# Designing a nanobody against acyl-homoserine-lactone synthase

The target is acyl-homoserine-lactone synthase from Streptomyces.

Target sequence: MTSFAAQDCTVLAGRAGDPCLAPALLEDMFRLRYEIFHRRLGWAVDVSNGRERDEFDDLDPAYAIAVHRPSNAVVGCVRLLPTAGPNMLSDVPAFQPALRGRPAPRSPHVWEASRFAIDPRVRHGPAGTPRPHLNPRGFQAVPRALLAAVGDYAADRGVDELVGLSGVTVEAMFHASGIPTTRIGDPPCRIGSVLCTAYSFAVADLVALANRVPHTATSAESIVTDVLAEAPS

Starting nanobody, numbered sequentially along the chain like the target: EVQLVESGGGLVQPGGSLTLSCAASGFTSSNYIDAWYRQAPGKKRELVAAINTDGYTLYMDSVKGRFTISRDNAKNSVYLQMNSLRAEDTAVYYCARFDLDDDDSESWGQGTLVTVSS

Predicted structure:
């Protein structure tokens, strides 16, 4: 079974048309999204040739992509959309119940993160770590690196906050990583089989994530995927 | 202040076609998205299609393959070509412009009614 050591992974960030995001890299990202959101989660997403893309990928979004350098495999991703224009939280009807009647954010200073996925074959530390006094929680190395890169990319572009909709377990991972969230609507709402919440968090807290070392030893931990795209009409 | 004025709505039979037009005036930054939304009676307003300044386009699944969004930069106008119209396309159609760089990020037109009646 193939696995990917987290310390061998790096992150690239850019717009879909940027030369730094080679077409083959983007294709591999769409294959990871297919694996996570279609094959593993069973969501009715738009798929073709083992790839998952939706209509929001057509409007020139930005992406952060984690790559395992020895194999050149894409092992993580996140999509970024400006909230000032069309985005999932504002424009996907299935997500509206999570807002609990509140308006979705629309601002040049707020972006939406969606399609947050980590390949479950990523290893964040040796199995059976002999450090019984350490009990680490929060985002592990690859999702941490993804979010730090998102923070740097967004900060350079005048963005102050990100918003997203995810299962409540992903929100809990933000809290465990020392990143506070502000819910847009309360209480959480069931979308499909997942109890979901829409929330914002500060770009500055993501930037700070790159400079922090976890206080406890890393243990093997499944990474939660965060985007709930229900079947369109 | 950006002003958006829609035109081209009307009554059409199923399977027919219409072209909606949206004329924009006033100042916008160089970084914006134009979009068409629609609102059917008793329903929430929903996105139909969008186009950015580089010509990238987005279509929601309910209209993909039947509708085409386009722009004419010389006329500062956005169009929605609607083909193969169905009863469920009946709605008030709104043009919107989203300024991605300005705090007053969105402008809306008054709407134009499209009725598809068998």
């Amino acid at each position: 079974m193939t696995s990917f050591a987290a310390q061998d992974c790096t992150v690239l960030a850019g717009r879909a048309g940027d030369p730094c995001l080679a077409p083959a890299l983007l294709e591999d990202m769409f294959r990871l999204r297919y694996e996570i959101f279609h094959r593993r989660l069973g969501w009715a997403v738009d798929v073709s040739n083992g790839r998952e893309r939706d209509e929001f990928d057509d409007l020139d979004p930005a992406y952060a992509i984690a790559v395992h350098r020895p194999s050149n495999a894409v092992v993580g991703c996140v999509r970024l959309l400006p909230t000032a224009g069309p985005n999932m939280l504002s424009d996907v009807p299935a997500f509206q119940p999570a807002l609990r009647g509140r308006p979705a954010p629309r601002s040049p200073h707020v972006w939406e993160a969606s399609r947050f996925a980590i390949d479950p074959r990523v290893r964040h530390g040796p199995a059976g770590t002999p450090r019984p006094h350490l009990n680490p929680r929060g985002f592990q190395a690859v999702p941490r690196a993804l979010l730090a890169a998102v923070g740097d990319y967004a900060a350079d572009r005048g963005v102050d906050e990100l918003v997203g909709l995810s299962g409540v377990t992903v929100e809990a991972m933000f809290h465990a990583s020392g990143i506070p969230t502000t819910r847009i609507g309360d209480p959480p709402c069931r979308i499909g089989s997942v109890l979901c919440t829409a929330y914002s968090f500060a770009v500055a807290d993501l930037v700070a994530l790159a400079n922090r070392v976890p206080h406890t030893a890393t243990s093997a931990e499944s990474i939660v995927t965060d985007v709930l795209a229900e079947a369109p009409s | 202040e950006v002003q958006l004025v829609e035109s081209g709505g009307g009554l059409v039979q199923p399977g027919g076609s219409l072209t909606l037009s949206c004329a924009a005036s006033g100042f916008t930054s160089s970084n914006y998205i134009d979009a068409w939304y629609r609102q059917a009676p008793g329903k929430k307003r929903e996105l139909v299609a969008a186009i950015n300044t580089d010509g990238y386009t987005l279509y929601m699944d309910s209209v993909k393959g039947r509708f085409t969004i386009s722009r004419d930069n010389a006329k500062n106008s956005v169009y929605l070509q609607m083909n193969s119209l169905r009863a469920e396309d009946t709605a008030v159609y709104y043009c919107a412009r989203f300024d991605l760089d300005d705090d007053d990020s969105e402008s809306w037109g008054q709407g134009t009614l499209v009725t598809v009646s068998s």

All structures and binding effects here are predicted by computer, not measured in a laboratory.

## Step 1: L58W/E106D

Q: After L58W/E106D, how well is the nanobody predicted to bind?

A: Far less well than the starting design, which remains the baseline. Binder Leu58, in CDR2, rests against target Glu55, Phe56 and Leu59, while binder Glu106, in CDR3, grazes target Arg106. The variant has no reliable pose. Tryptophan may be too bulky for leucine's place, but neither replacement is tested alone.

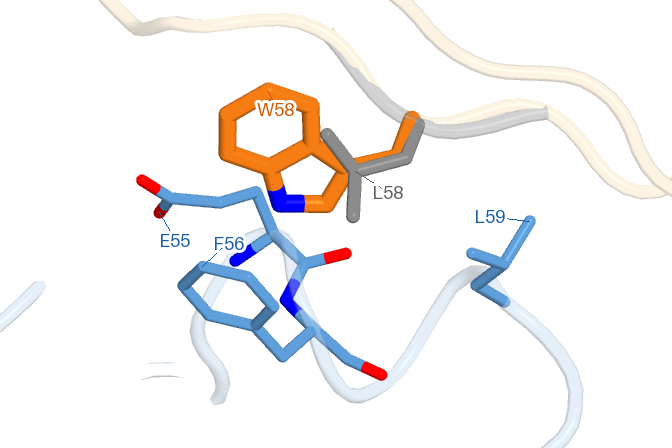
L58W overlaid on the baseline pose, with the old side chain gray, the new one orange, and target Glu55, Phe56 and Leu59 blue. The close-ups each come from a single predicted structure, whose polar contacts are dashed; the text follows the consensus of the predictions, so the two can differ.

## Step 2: N52Y/L58W

Q: Does N52Y/L58W tend to improve or spoil predicted binding?

A: It tends to spoil it badly. Binder Asn52, in CDR2, only brushes target Leu59 and Asp60, and the variant cannot be placed with confidence. Two poor results share binder Trp58, which casts suspicion on that large ring without clearing the tyrosine.

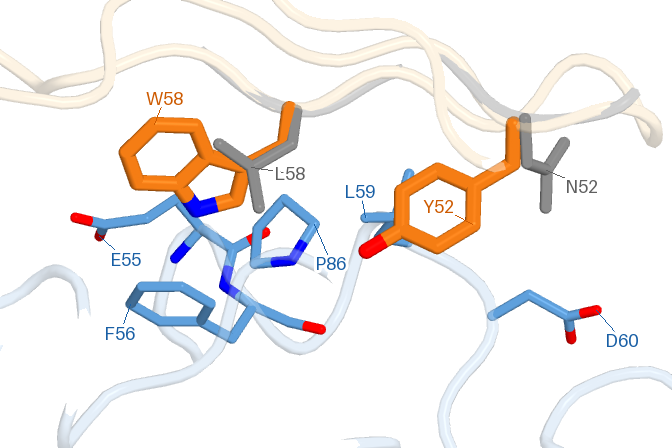
N52Y/L58W overlaid on the baseline pose, with target Glu55, Phe56, Leu59 and Asp60.

## Step 3: I33M/F98W/D101S

Q: How would you describe the modelled impact of I33M/F98W/D101S on binding?

A: Strongly negative, most likely. In the baseline, binder Ile33 (CDR1) meets target Leu59 and Pro86, and binder Phe98 (CDR3) covers target Ala84, Gly85, Pro86 and Arg106. Binder Asp101 hardly reaches target Pro108. No dependable pose emerges, perhaps because longer or larger side chains disturb the fit around target Pro86.

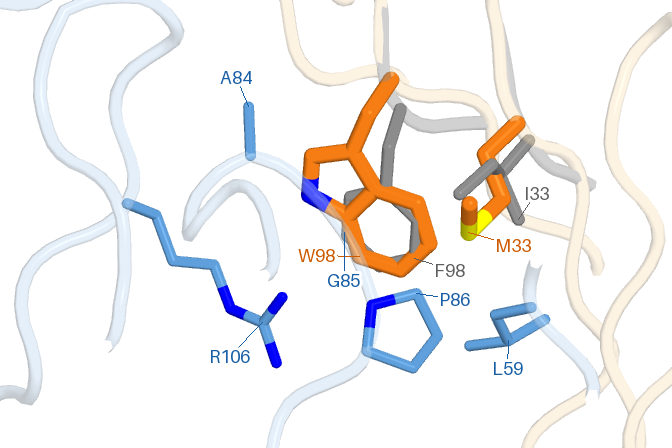
I33M/F98W with target Leu59, Ala84, Gly85, Pro86 and Arg106.

## Step 4: I33F/L100I

Q: Does I33F/L100I raise, lower or preserve predicted binding?

A: It lowers it. The nanobody adopts a different pose: its residue 33 leaves target Leu59 and Pro86 for Ala172 and Met173, and its CDR3 residue 100 leaves target Pro82 and Ala84 for Leu134. Both replacements remain hydrophobic, suggesting that shape matters at the original site.

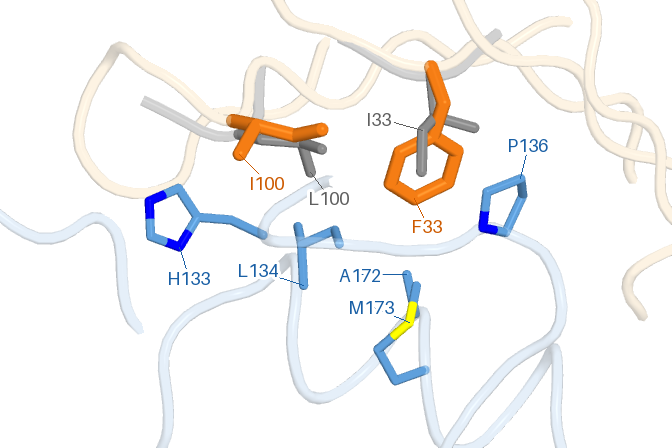
I33F/L100I with target Leu134, Ala172 and Met173, the old binder overlaid on the new pose.

## Step 5: I51V/E106Y

Q: After I51V/E106Y, how well is the nanobody expected to bind?

A: Probably less well than before. Binder residue 51, in CDR2, skims target Leu59 either way. Binder Tyr106 lies against target Arg106, which the glutamate only grazed, and binder Asp61 moves away from the similarly charged target Asp46. These contacts do not explain the decline.

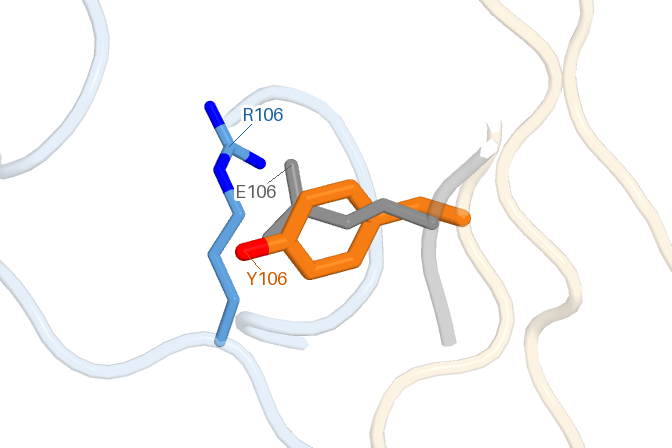
E106Y with target Arg106.

## Step 6: Y56N/T57H

Q: Could you tell me whether Y56N/T57H tends to improve or spoil computed binding?

A: It tends to improve it, and this design becomes the baseline. In CDR2, binder Tyr56 leans on target Asp60, whereas the smaller asparagine only brushes target Asp58, Leu59 and Asp60. Binder residue 57 stays marginal. Elsewhere, target Arg106 gains a salt bridge with binder Glu106 and loses its hydrogen bond to binder Tyr37. The new charge pair may help, but neither replacement can be credited alone.

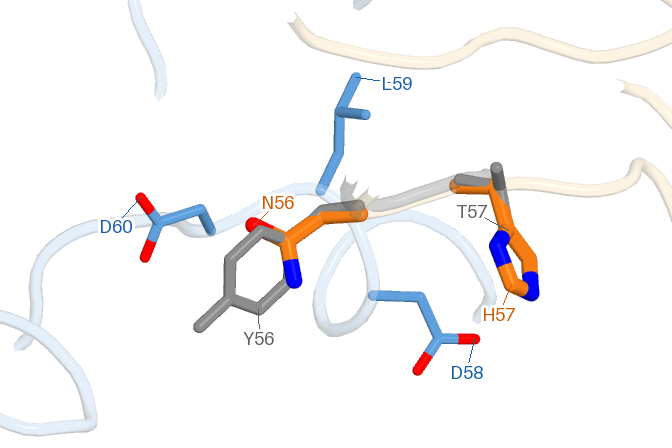
Y56N/T57H with target Asp58, Leu59 and Asp60.

## Step 7: N56S/H57T/S105Y

Q: What is the predicted impact of N56S/H57T/S105Y on binding?

A: Very negative, most likely. All three positions make only glancing contact in the baseline, with binder Ser105, in CDR3, beside target Ala84 and Arg106. The variant finds no trustworthy pose, so the cause remains unclear.

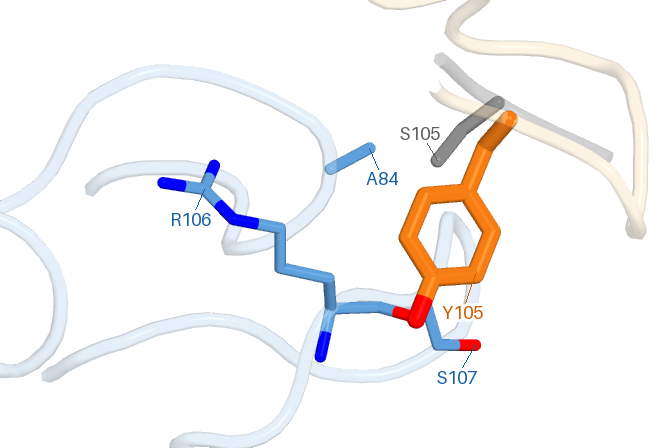
S105Y with target Ala84, Arg106 and Ser107.

## Step 8: N52Y/Y59R

Q: Is N52Y/Y59R expected to raise, lower or preserve binding?

A: It is expected to lower it sharply. Binder Asn52 grazes target Leu59 and Asp60, and binder Tyr59, also in CDR2, grazes target Glu55. Arginine might seem suited to that acidic neighbor, yet no convincing pose results. Binder Tyr52 appears in a second large loss and may crowd this edge.

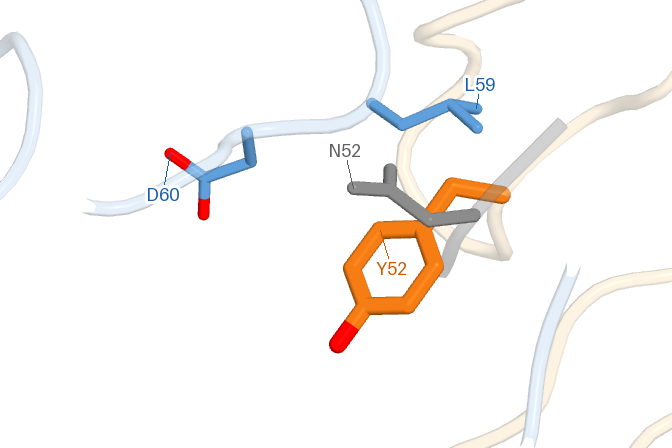
N52Y with target Leu59 and Asp60.

## Step 9: N56R/L100V/S105E

Q: After N56R/L100V/S105E, how well does the modelled nanobody bind?

A: Probably far less well than before. Binder Arg56 gains a salt bridge with target Asp60 and a hydrogen bond to the backbone of target Asp58. However, the pose shifts: binder residue 100 trades its packing against target Pro82 and Ala84 for a backbone hydrogen bond to target Arg15, and binder Tyr37 no longer rests on target Asp91. The lost packing may outweigh the new polar contacts.

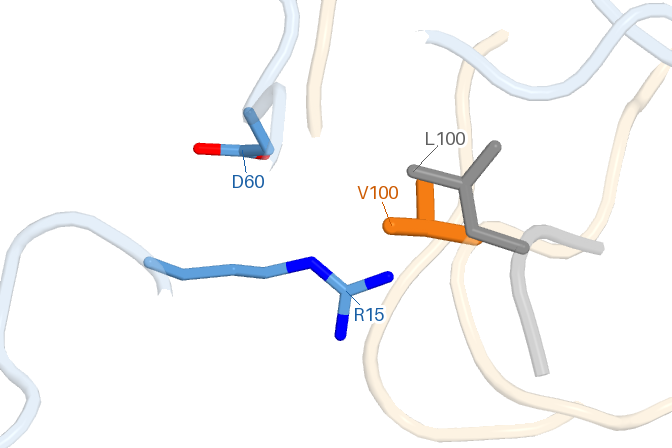
L100V with target Arg15 and Asp60, the old binder overlaid on the new pose.

## Step 10: N56L/F98T/D99Y

Q: Does N56L/F98T/D99Y tend to improve or spoil modelled binding?

A: It tends to spoil it. The nanobody moves elsewhere, with its Leu56 on target His215, its Thr98 on target Val168, Thr169 and Ala172, and its Tyr99 just reaching target Thr169. Removing the binder's Phe98 ring plausibly loosens its hold on the target loop from Ala84 to Pro86, though the other replacements may contribute.

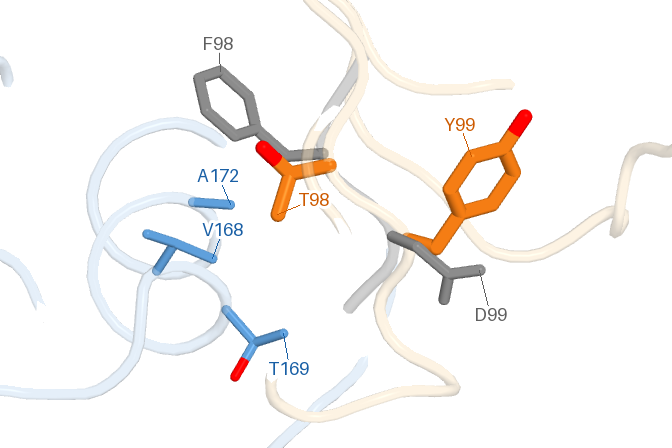
F98T/D99Y with target Val168, Thr169 and Ala172, the old binder overlaid on the new pose.

## Step 11: L58H/D102W

Q: How would you describe the computed impact of L58H/D102W on binding?

A: Severely negative, most likely. The variant's placement is uncertain. Binder Asp102, in CDR3, scarcely meets target Pro108, whereas binder Leu58 is well seated against target Glu55, Phe56 and Leu59. A polar histidine may suit that partly hydrophobic patch poorly, although the added tryptophan could also matter.

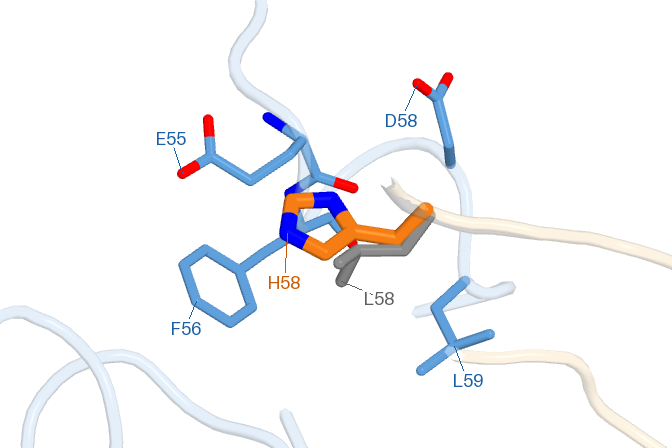
L58H overlaid on the baseline pose, with target Glu55, Phe56, Asp58 and Leu59.

## Step 12: D54K/L100F/S105W

Q: Does D54K/L100F/S105W raise, lower or preserve computed binding?

A: It raises it, and all three replacements join the baseline. In CDR2, binder Lys54 turns a close approach between two negative charges into a salt bridge with target Asp60. Binder Trp105 spreads over target Ala84, Arg106, Ser107 and Pro108, a surface serine hardly reached. Binder Phe100 keeps target Pro82 but gives up Ala84.

Binder Tyr37 also regains its hydrogen bond to target Arg106, and binder Asn56 forms one to the backbone of target Asp58. Better charge matching and broader ring packing are both plausible causes.

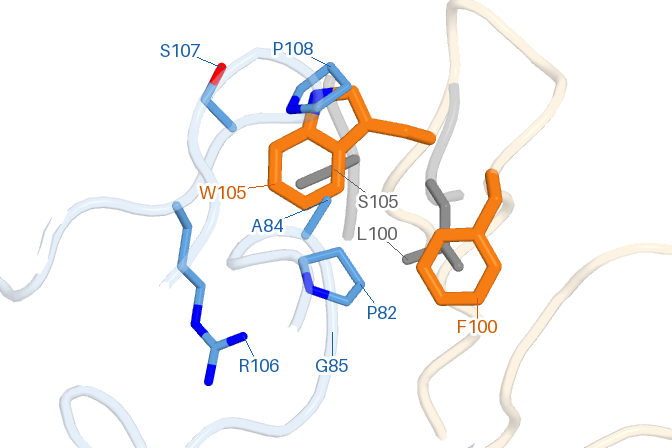
L100F/S105W with target Pro82, Ala84, Arg106, Ser107 and Pro108.

## Step 13: F100L/W105Y

Q: After F100L/W105Y, how well is the nanobody predicted to bind?

A: Probably about as well as before, so the baseline stands. Binder Leu100 recovers target Ala84. Binder Tyr105 covers most of the tryptophan's footprint and hydrogen-bonds to the backbone of target Arg106. Binder Asp103 gains a hydrogen bond to target His109, while CDR2 loses two. Either pair seems acceptable, suggesting that tyrosine alone does not explain step 7.

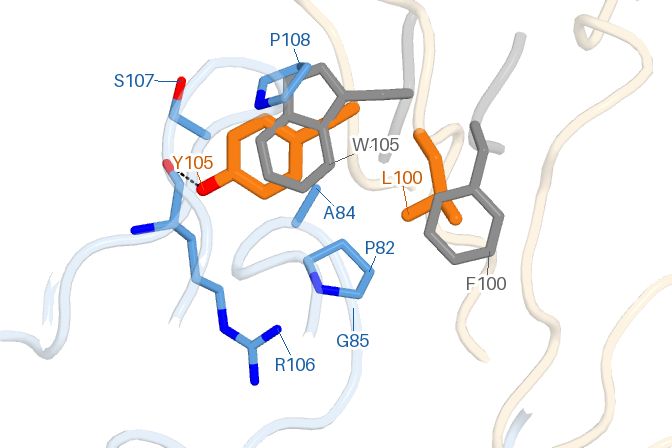
F100L/W105Y with target Pro82, Ala84, Arg106, Ser107 and Pro108.

## Step 14: N56F/L58I

Q: Could you say whether N56F/L58I tends to improve or spoil predicted binding?

A: It tends to spoil it greatly. Binder Phe56 cannot reproduce the asparagine's hydrogen bond to the backbone of target Asp58. Binder Ile58 touches the same residues as leucine, but the backbone of neighboring binder Tyr59 loses its hydrogen bond to target Glu55. The two missing bonds may account for the drop.

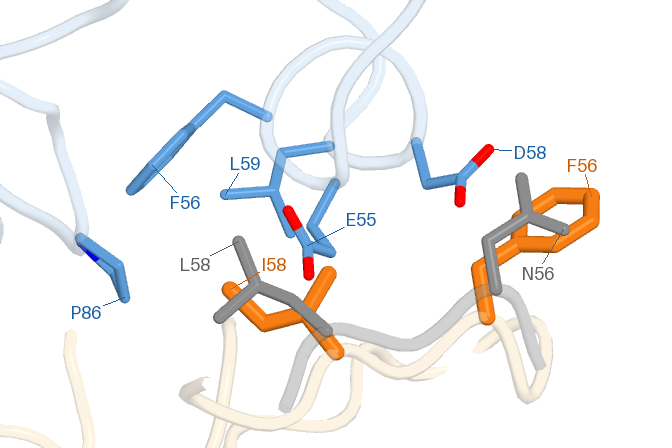
N56F/L58I with target Glu55, Phe56, Asp58 and Leu59.

## Step 15: N56H/L58K

Q: What impact is N56H/L58K expected to have on binding?

A: A strongly negative one, most likely. No reliable pose is found. Binder Lys58 would put a charge where leucine meets target Phe56 and Leu59, and binder His56 may not preserve the hydrogen bond to target Asp58. Any attraction to nearby acids apparently fails to compensate.

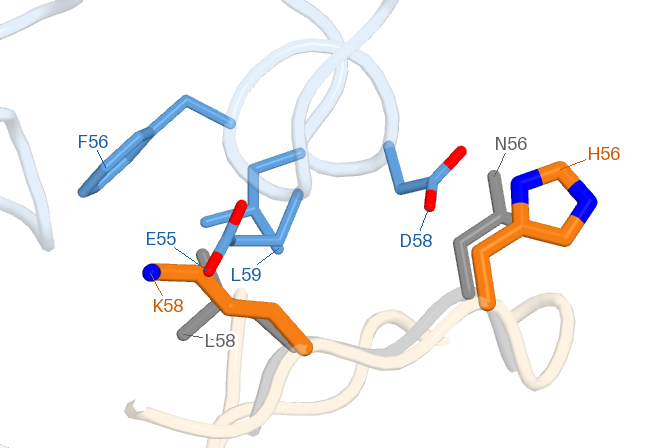
N56H/L58K with target Glu55, Phe56, Asp58 and Leu59.

## Step 16: D104T/E106L

Q: Does D104T/E106L raise, lower or preserve modelled binding?

A: It raises it, and both replacements are kept. Neither CDR3 position holds a steady target contact before or after. Binder Phe98 regains contact with target Arg106, while binder Lys54 loses its salt bridge with target Asp60. Removing two charges from an acidic loop might help it settle, but the contacts give no direct explanation.

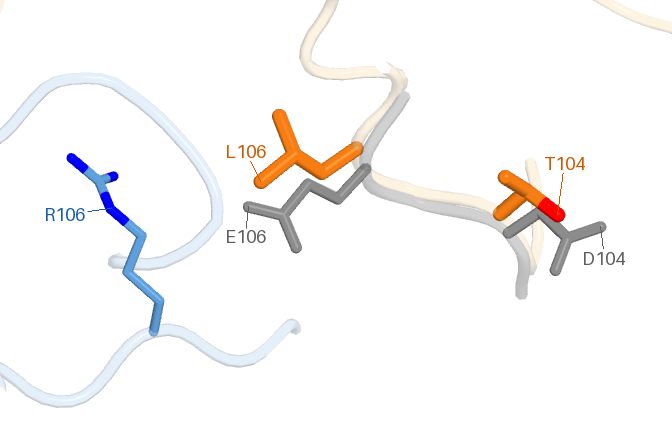
D104T/E106L with target Arg106.

## The design with D54K/Y56N/T57H/L100F/D104T/S105W/E106L

The best design overall combines steps 6, 12 and 16. It is predicted to bind far better than the start, and its interface is modelled with confidence.

Final sequence: EVQLVESGGGLVQPGGSLTLSCAASGFTSSNYIDAWYRQAPGKKRELVAAINTKGNHLYMDSVKGRFTISRDNAKNSVYLQMNSLRAEDTAVYYCARFDFDDDTWLSWGQGTLVTVSS

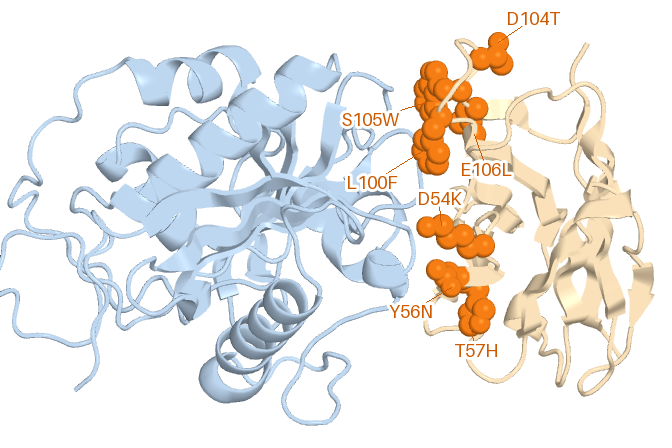
The whole final complex, with the target pale blue, the binder pale orange and side chains that differ from the start as orange spheres.

## What this target wants from a binder

The predictions favor a hydrophobic center of the right shape: binder Ile33 and Leu58 around target Leu59, and binder Phe98 across target Ala84 to Pro86. Beside it, they favor leucine or phenylalanine at binder position 100, against target Pro82, and tryptophan or tyrosine at binder position 105, over target Arg106 and Pro108.

Polar contacts complete the modelled interface. Binder Asn56 hydrogen-bonds to the backbone of target Asp58, binder Tyr37 to target Asp91 and Arg106, and binder Lys44 to target Gln96. Target Glu55 engages the binder's Tyr59 backbone and Lys64. The favored design also sheds acids at binder positions 54, 104 and 106, although the Lys54 salt bridge appears dispensable.

The predictions disfavor replacing binder Leu58, since every variant that does so fares far worse, even with isoleucine. They also discourage changing binder Ile33 or Phe98, swapping out binder Asn56, or putting tyrosine at binder position 52. Because every step combines replacements, these single-position preferences remain inferences.